Student: The target is a DUF86 domain-containing protein from Chloroflexota.

Target sequence: MSEQQHALEEMREAVESVLRYTSRGCSSATCDRVRVAWLGNQLRTIGRRAAELSPALRDDFPELPWDRLIELTDESSGTPAGMTADEMQRFVERELPRLRKALKQSRAEG

Starting minibinder: MKEELIRILKRLKELLKKPDSPDAKVIREVLEEVLEQLDKPEEGEPMSEEMRRKIFDIIYWARMFVADIILRAEREKNN

Predicted complex (target, then binder):
Amino acid sequence: MSEQQHALEEMREAVESVLRYTSRGCSSATCDRVRVAWLGNQLRTIGRRAAELSPALRDDFPELPWDRLIELTDESSGTPAGMTADEMQRFVERELPRLRKALKQSRAEG
Amino acid sequence: MKEELIRILKRLKELLKKPDSPDAKVIREVLEEVLEQLDKPEEGEPMSEEMRRKIFDIIYWARMFVADIILRAEREKNN
Repeated sequence: MSEQQHALEEMREAVESVLRYTSRGCSSATCDRVRVAWLGNQLRTIGRRAAELSPALRDDFPELPWDRLIELTDESSGTPAGMTADEMQRFVERELPRLRKALKQSRAEG
Repeated sequence: MKEELIRILKRLKELLKKPDSPDAKVIREVLEEVLEQLDKPEEGEPMSEEMRRKIFDIIYWARMFVADIILRAEREKNN
């Protein structure tokens, strides 16, 4: 399995994990800090793998927000791309279903 | 029950000391806060339902995080 295919598979797995578990809430603000840290790690994984993909591969999926995905690797503020918990949740709701769909089509074609 | 939860929390905290990530640091800090609350002199009262649920939820997400970190690290070493 190529490094490109390996990166795509890890992105797909992270996207599936977030979508499967992100609706599970927490009973306390303290627990929510842990959940948000888990979510941040998953988003960072998606961004890291996206940054490892060749420009040619990314050009095959121009509809995907590659610059925003790669921005998730920015750890300078302690959260992916400096997002708050609410911003991360909205990003997940808006972007990850599209990303999941595109990544499934890529696997089937390649 | 309380002693078992303390052991699990300490185990998770130990597993998170090695990763150098801001997410792991946040989780370690939460685990430290909870352990400190559990380590206070016992007032003779059993643990509240609210506190027990909070701890179980924290353990759930911390275990999810640890599993992801270990899996990713193992894949990177094998490649």

All structures and changes in binding here are computed predictions, unconfirmed by measurement.

What do K54R, I58V and Y60F do? On the binder's third helix, K54 touches target S28 and T30, I58 meets T30 and C31, and Y60 rests against R24.

Tutor: By the model, this mutant is about as likely to bind, so the start remains the baseline. R54 keeps only target S28, V58 keeps both partners, and F60 adds Y21. Contacts lost elsewhere may offset that addition.

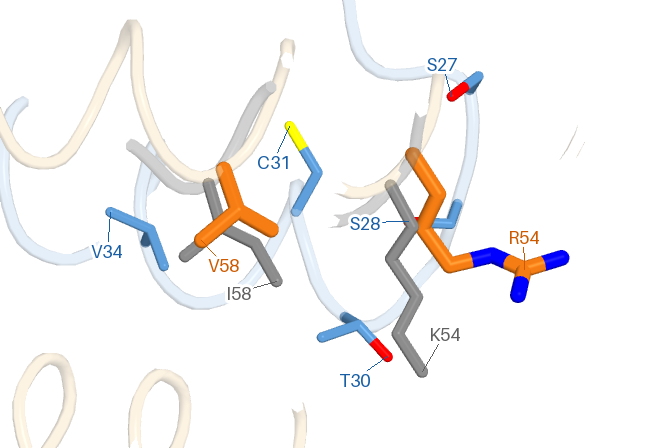
I58V and K54R near target S28, T30 and C31, with old side chains gray, new ones orange and target residues blue. These views use one predicted model apiece and draw its polar contacts as dashes; the text counts only contacts that most of the models share.

Student: What about V30W and M64I? V30, on helix 2, touches target R33 and V34, while M64 meets Y21 and W38.

Tutor: Binding is far less likely, by the model. No reliable bound structure emerges, so contacts cannot explain it, though tryptophan may be too bulky here.

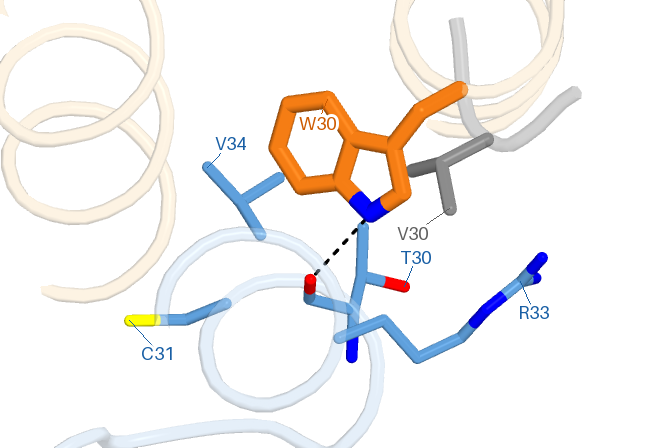
V30W beside target R33 and V34.

Student: And K54E with Y60F, replacing the lysine by target S28 and T30 and the tyrosine by R24?

Tutor: The model finds this mutant more likely to bind, and it becomes the baseline. E54 hydrogen-bonds to target S28, and F60 lies against Y21 and R24. Y60F brought no net gain earlier, which points to the glutamate without isolating it.

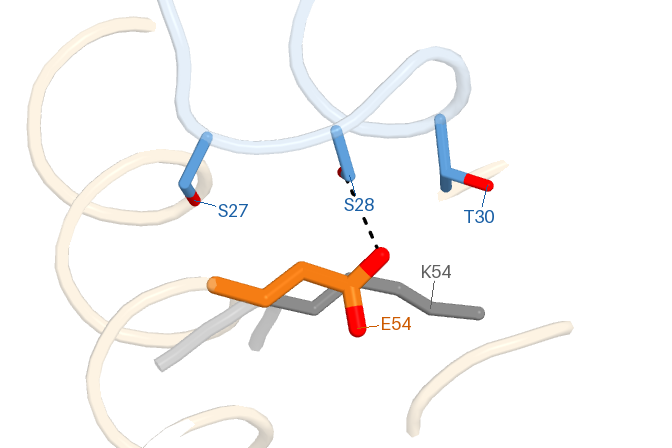
K54E near target S27, S28 and T30.

Student: How do D68T and R72Q fare? D68 hydrogen-bonds to target W38, and R72 sits near the similarly charged target R48.

Tutor: The predicted likelihood of binding hardly moves. T68 only grazes target W38, N41 and Q42, while Q72 hydrogen-bonds to T45. Relieved repulsion may balance the lost bond.

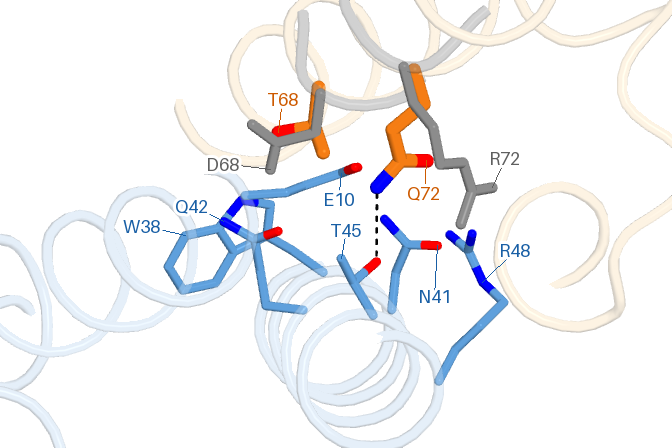
R72Q and D68T among target W38, T45 and R48.

Student: What of I27K and D57V? I27 touches target V34 and A37, while D57 hydrogen-bonds to the side chain and backbone of S27 and touches C31.

Tutor: This mutant is less likely to bind, by the model. K27 brings positive charge near target R44, and V57 keeps C31 but cannot form those hydrogen bonds. Either could hurt.

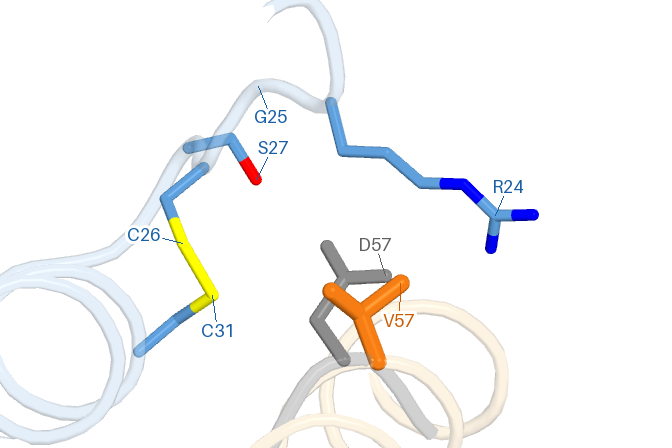
D57V near target R24, S27 and C31.

Student: Suppose those positions take I27Y and D57N, with F60Y replacing the ring against target Y21 and R24?

Tutor: The model rates binding far less likely. Y27 retains target V34 and A37, N57 trades S27 and C31 for a hydrogen bond to R24, and Y60 bonds to Y21 but leaves R24. Bulk at 27 or losing the aspartate may be responsible.

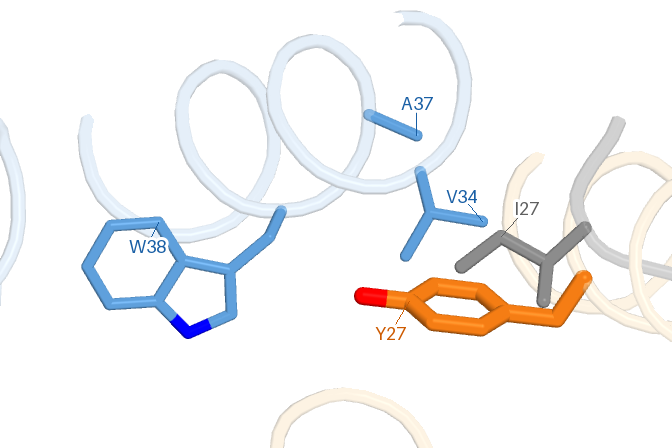
I27Y beside target V34, A37 and W38.

Student: And I58M, F60D and R72I? I58 touches target C31, F60 meets Y21 and R24, and R72 neighbors R48.

Tutor: They make binding less likely in the prediction. M58 adds target V34, D60 forms a salt bridge with R24, and I72 has no stable partner. The bridge may not repay losing an aromatic ring against target Y21.

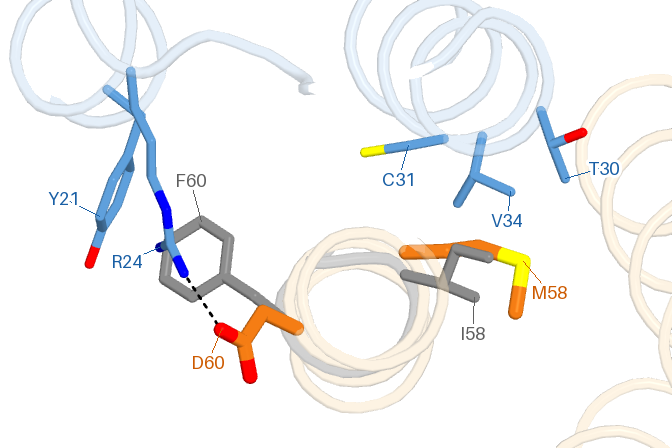
I58M and F60D with target Y21, R24, C31 and V34.

Student: What about K18E and R72A? The binder's loop residue K18 has no lasting target contact, and R72 lies near target R48.

Tutor: By the model, binding is about equally likely. Neither new residue engages the target, suggesting that the repulsion between the arginines costs little.

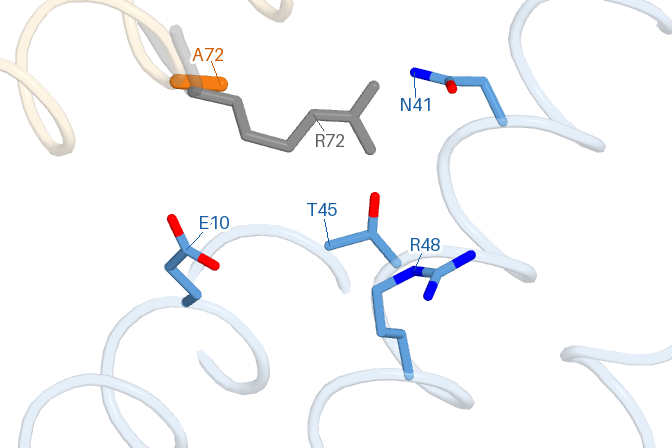
R72A near target T45 and R48.

Student: How about F60I and A62V? F60 rests on target Y21 and R24, and A62 just brushes V34.

Tutor: This mutant is modelled as roughly level with the baseline. I60 only skims target R24, while V62 makes fuller contact with V34, so loss and gain may cancel.

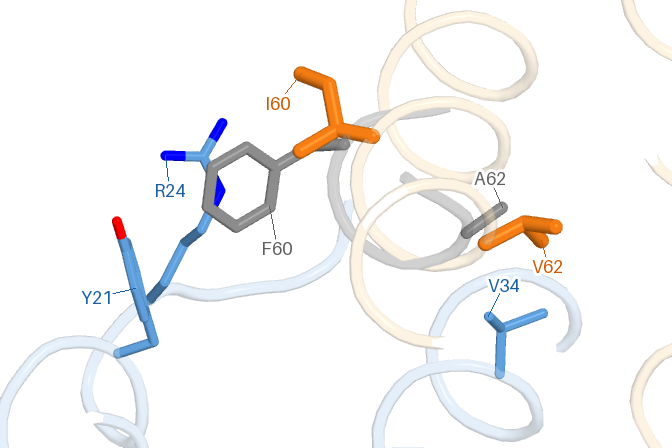
F60I and A62V beside target Y21, R24 and V34.

Student: I27V and E33D shorten two side chains. I27 touches target V34 and A37, and E33 forms a salt bridge with target R33. What follows?

Tutor: Binding stays about as likely, by the model. V27 keeps only target V34, and D33 loses the bridge, so both lost contacts seem dispensable.

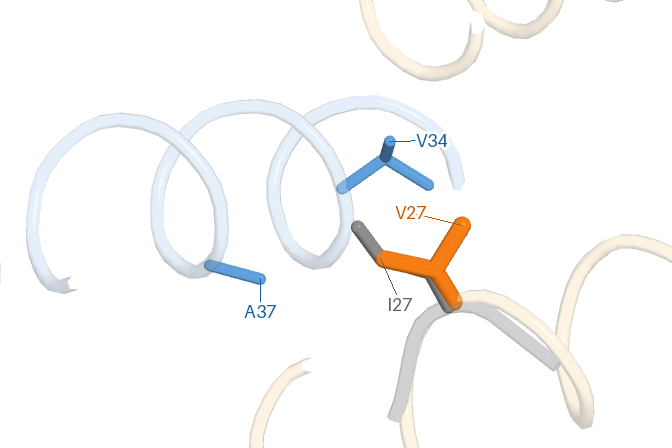
I27V beside target V34 and A37.

Student: What do E54H, D57Y and R75K do? E54 bonds to target S28, D57 engages S27 and C31, and R75 pairs with E10 and E13.

Tutor: The mutant is predicted to be far less likely to bind. H54 still bonds to target S28, Y57 leaves its partners for R24, and K75 keeps only E10. Removing two acidic side chains beside the target's serine loop is a plausible cause.

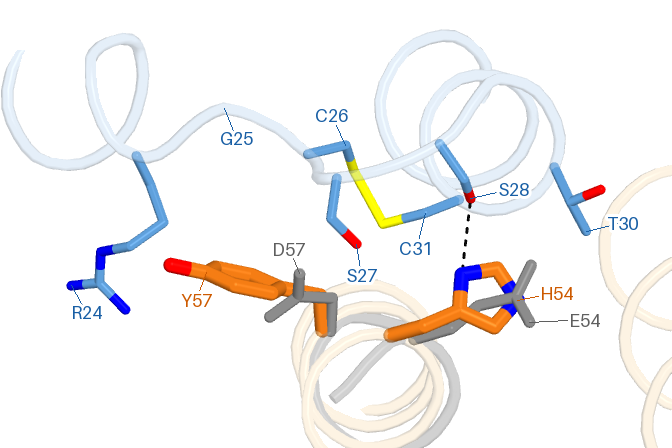
D57Y and E54H around target R24, S27 and S28.

Student: And D23F, R53Q and W61D? D23 touches target A37 and pairs with R44, R53 meets S27, and W61 nestles among Y21, R24, V34, R35 and W38.

Tutor: By the model, binding becomes far less likely. F23 spreads over more surface but loses the salt bridge, and Q53 scarcely reaches target S27. D61 bonds to target Y21 and pairs with R35, but loses R24 and W38. Aspartate probably cannot fill the tryptophan's space, though the other substitutions may contribute.

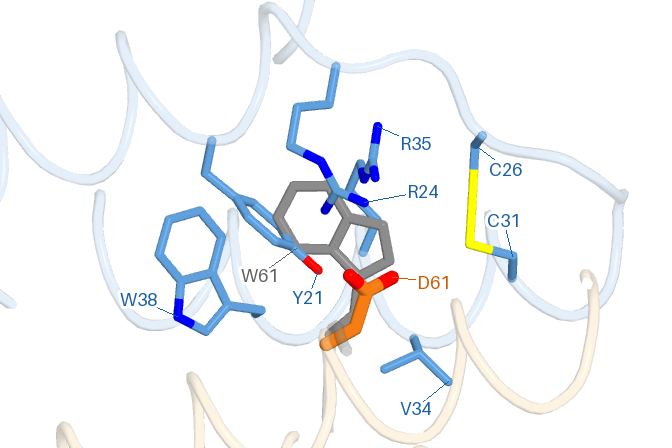
W61D among target Y21, V34, R35 and W38.

Student: What about I27Y with V30A? Both old residues touch target V34, with I27 also meeting A37 and V30 meeting R33.

Tutor: That pair is far less likely to bind, the model says. Y27 hydrogen-bonds to the target backbone at V34 and W38, while A30 makes only glancing contact. Both mutants carrying I27Y fare badly, suggesting a poor fit, although neither isolates it.

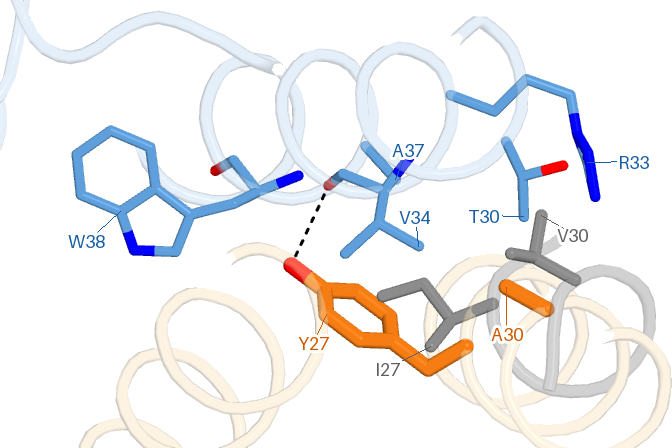
I27Y and V30A near target R33, V34 and W38.

Student: And E54H with A62L? E54 bonds to target S28, and A62 lightly touches V34.

Tutor: The computed likelihood of binding falls sharply. H54 keeps the bond and L62 contacts target V34, but binder I27 loses its own contact there. Leucine may crowd a spot that tolerates valine, or the missing charge at 54 may matter.

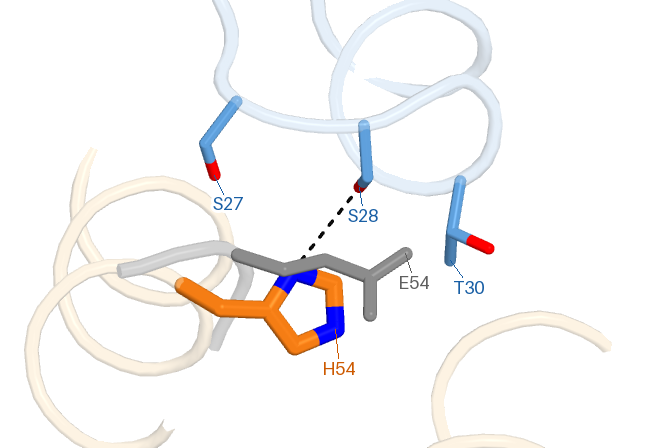
E54H near target S27, S28 and T30.

Student: How do D23T and E54F fare? D23 meets target A37 and pairs with R44, and E54 bonds to S28.

Tutor: Binding is less likely, by the model. T23 keeps target A37 without the salt bridge, and F54 leans on S28 and T30 without a hydrogen bond. The lost polar interactions probably account for it.

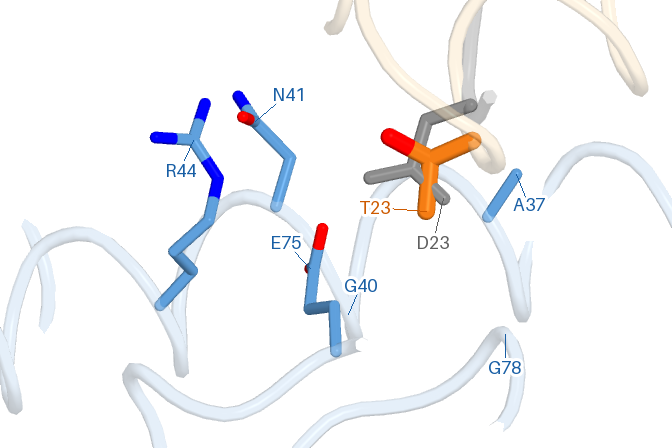
D23T near target A37 and R44.

Student: What if those positions take D23E and E54D, along with S21G in a binder loop lacking stable target contact?

Tutor: This mutant is more likely to bind, by the model, and becomes the baseline. E23 keeps target A37 and the R44 bridge while adding G40 and N41. D54 still bonds to target S28, G21 has no steady partner, and binder P22 gains target G78. Glutamate's longer reach may help, but no substitution is isolated.

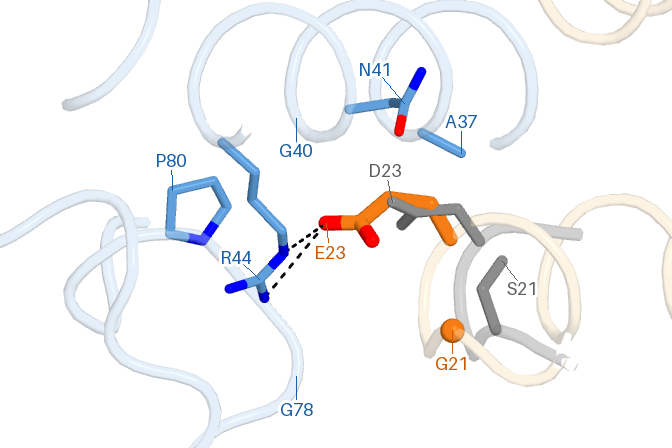
D23E and S21G with target G40, N41, R44 and G78.

Student: What about L9V, P41I and M64V? L9 in helix 1 and P41 in a loop have no lasting target contact, while M64 touches target Y21 and W38.

Tutor: The model makes this one less likely to bind. V64 keeps both partners, and the other two still have none. Binder P22 loses target G78, and E23 fits less closely against R44, perhaps through a shift in the fold. The cause is unclear.

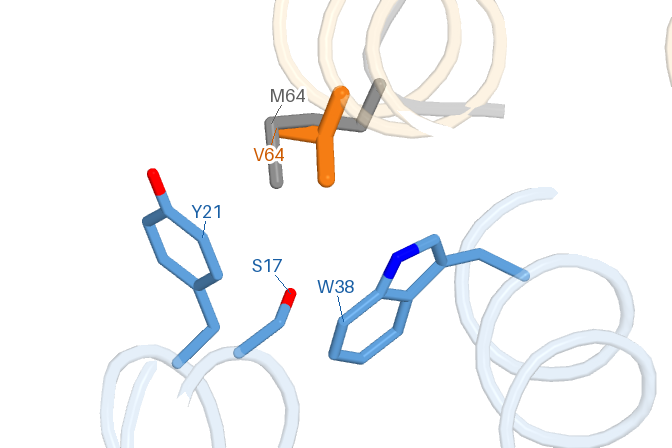
M64V beside target Y21 and W38.

Student: Which design comes out best overall?

Tutor: The predictions favor the one carrying S21G, D23E, K54D and Y60F relative to the start: MKEELIRILKRLKELLKKPDGPEAKVIREVLEEVLEQLDKPEEGEPMSEEMRRDIFDIIFWARMFVADIILRAEREKNN

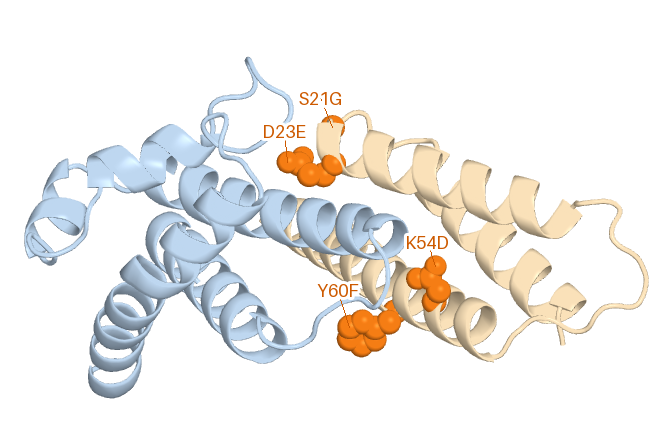
The final complex, with the target pale blue, the binder pale orange and side chains that differ from the start as orange spheres.

Student: What does this target want from a binder?

Tutor: The predictions favor a hydrophobic center flanked by acidic residues, though every mutant combines substitutions, so individual preferences are inferred. Binder W61, M64 and F65 cover target W38, with F60 against Y21 and R24. Around target V34, modest side chains suit the binder: isoleucine or valine at 27, valine at 30, and alanine or valine at 62.

At the edges, the model prefers glutamate at 23 for target R44, aspartate or glutamate at 54 for S28, and aspartate at 57, which pairs with R24 in the best design. Binder position 72 appears tolerant. The predictions argue against losing those acids, replacing W61 with a small charged residue, putting bulky side chains at 27, 30 or 62, placing lysine at 27, or using beta-branched residues at 64.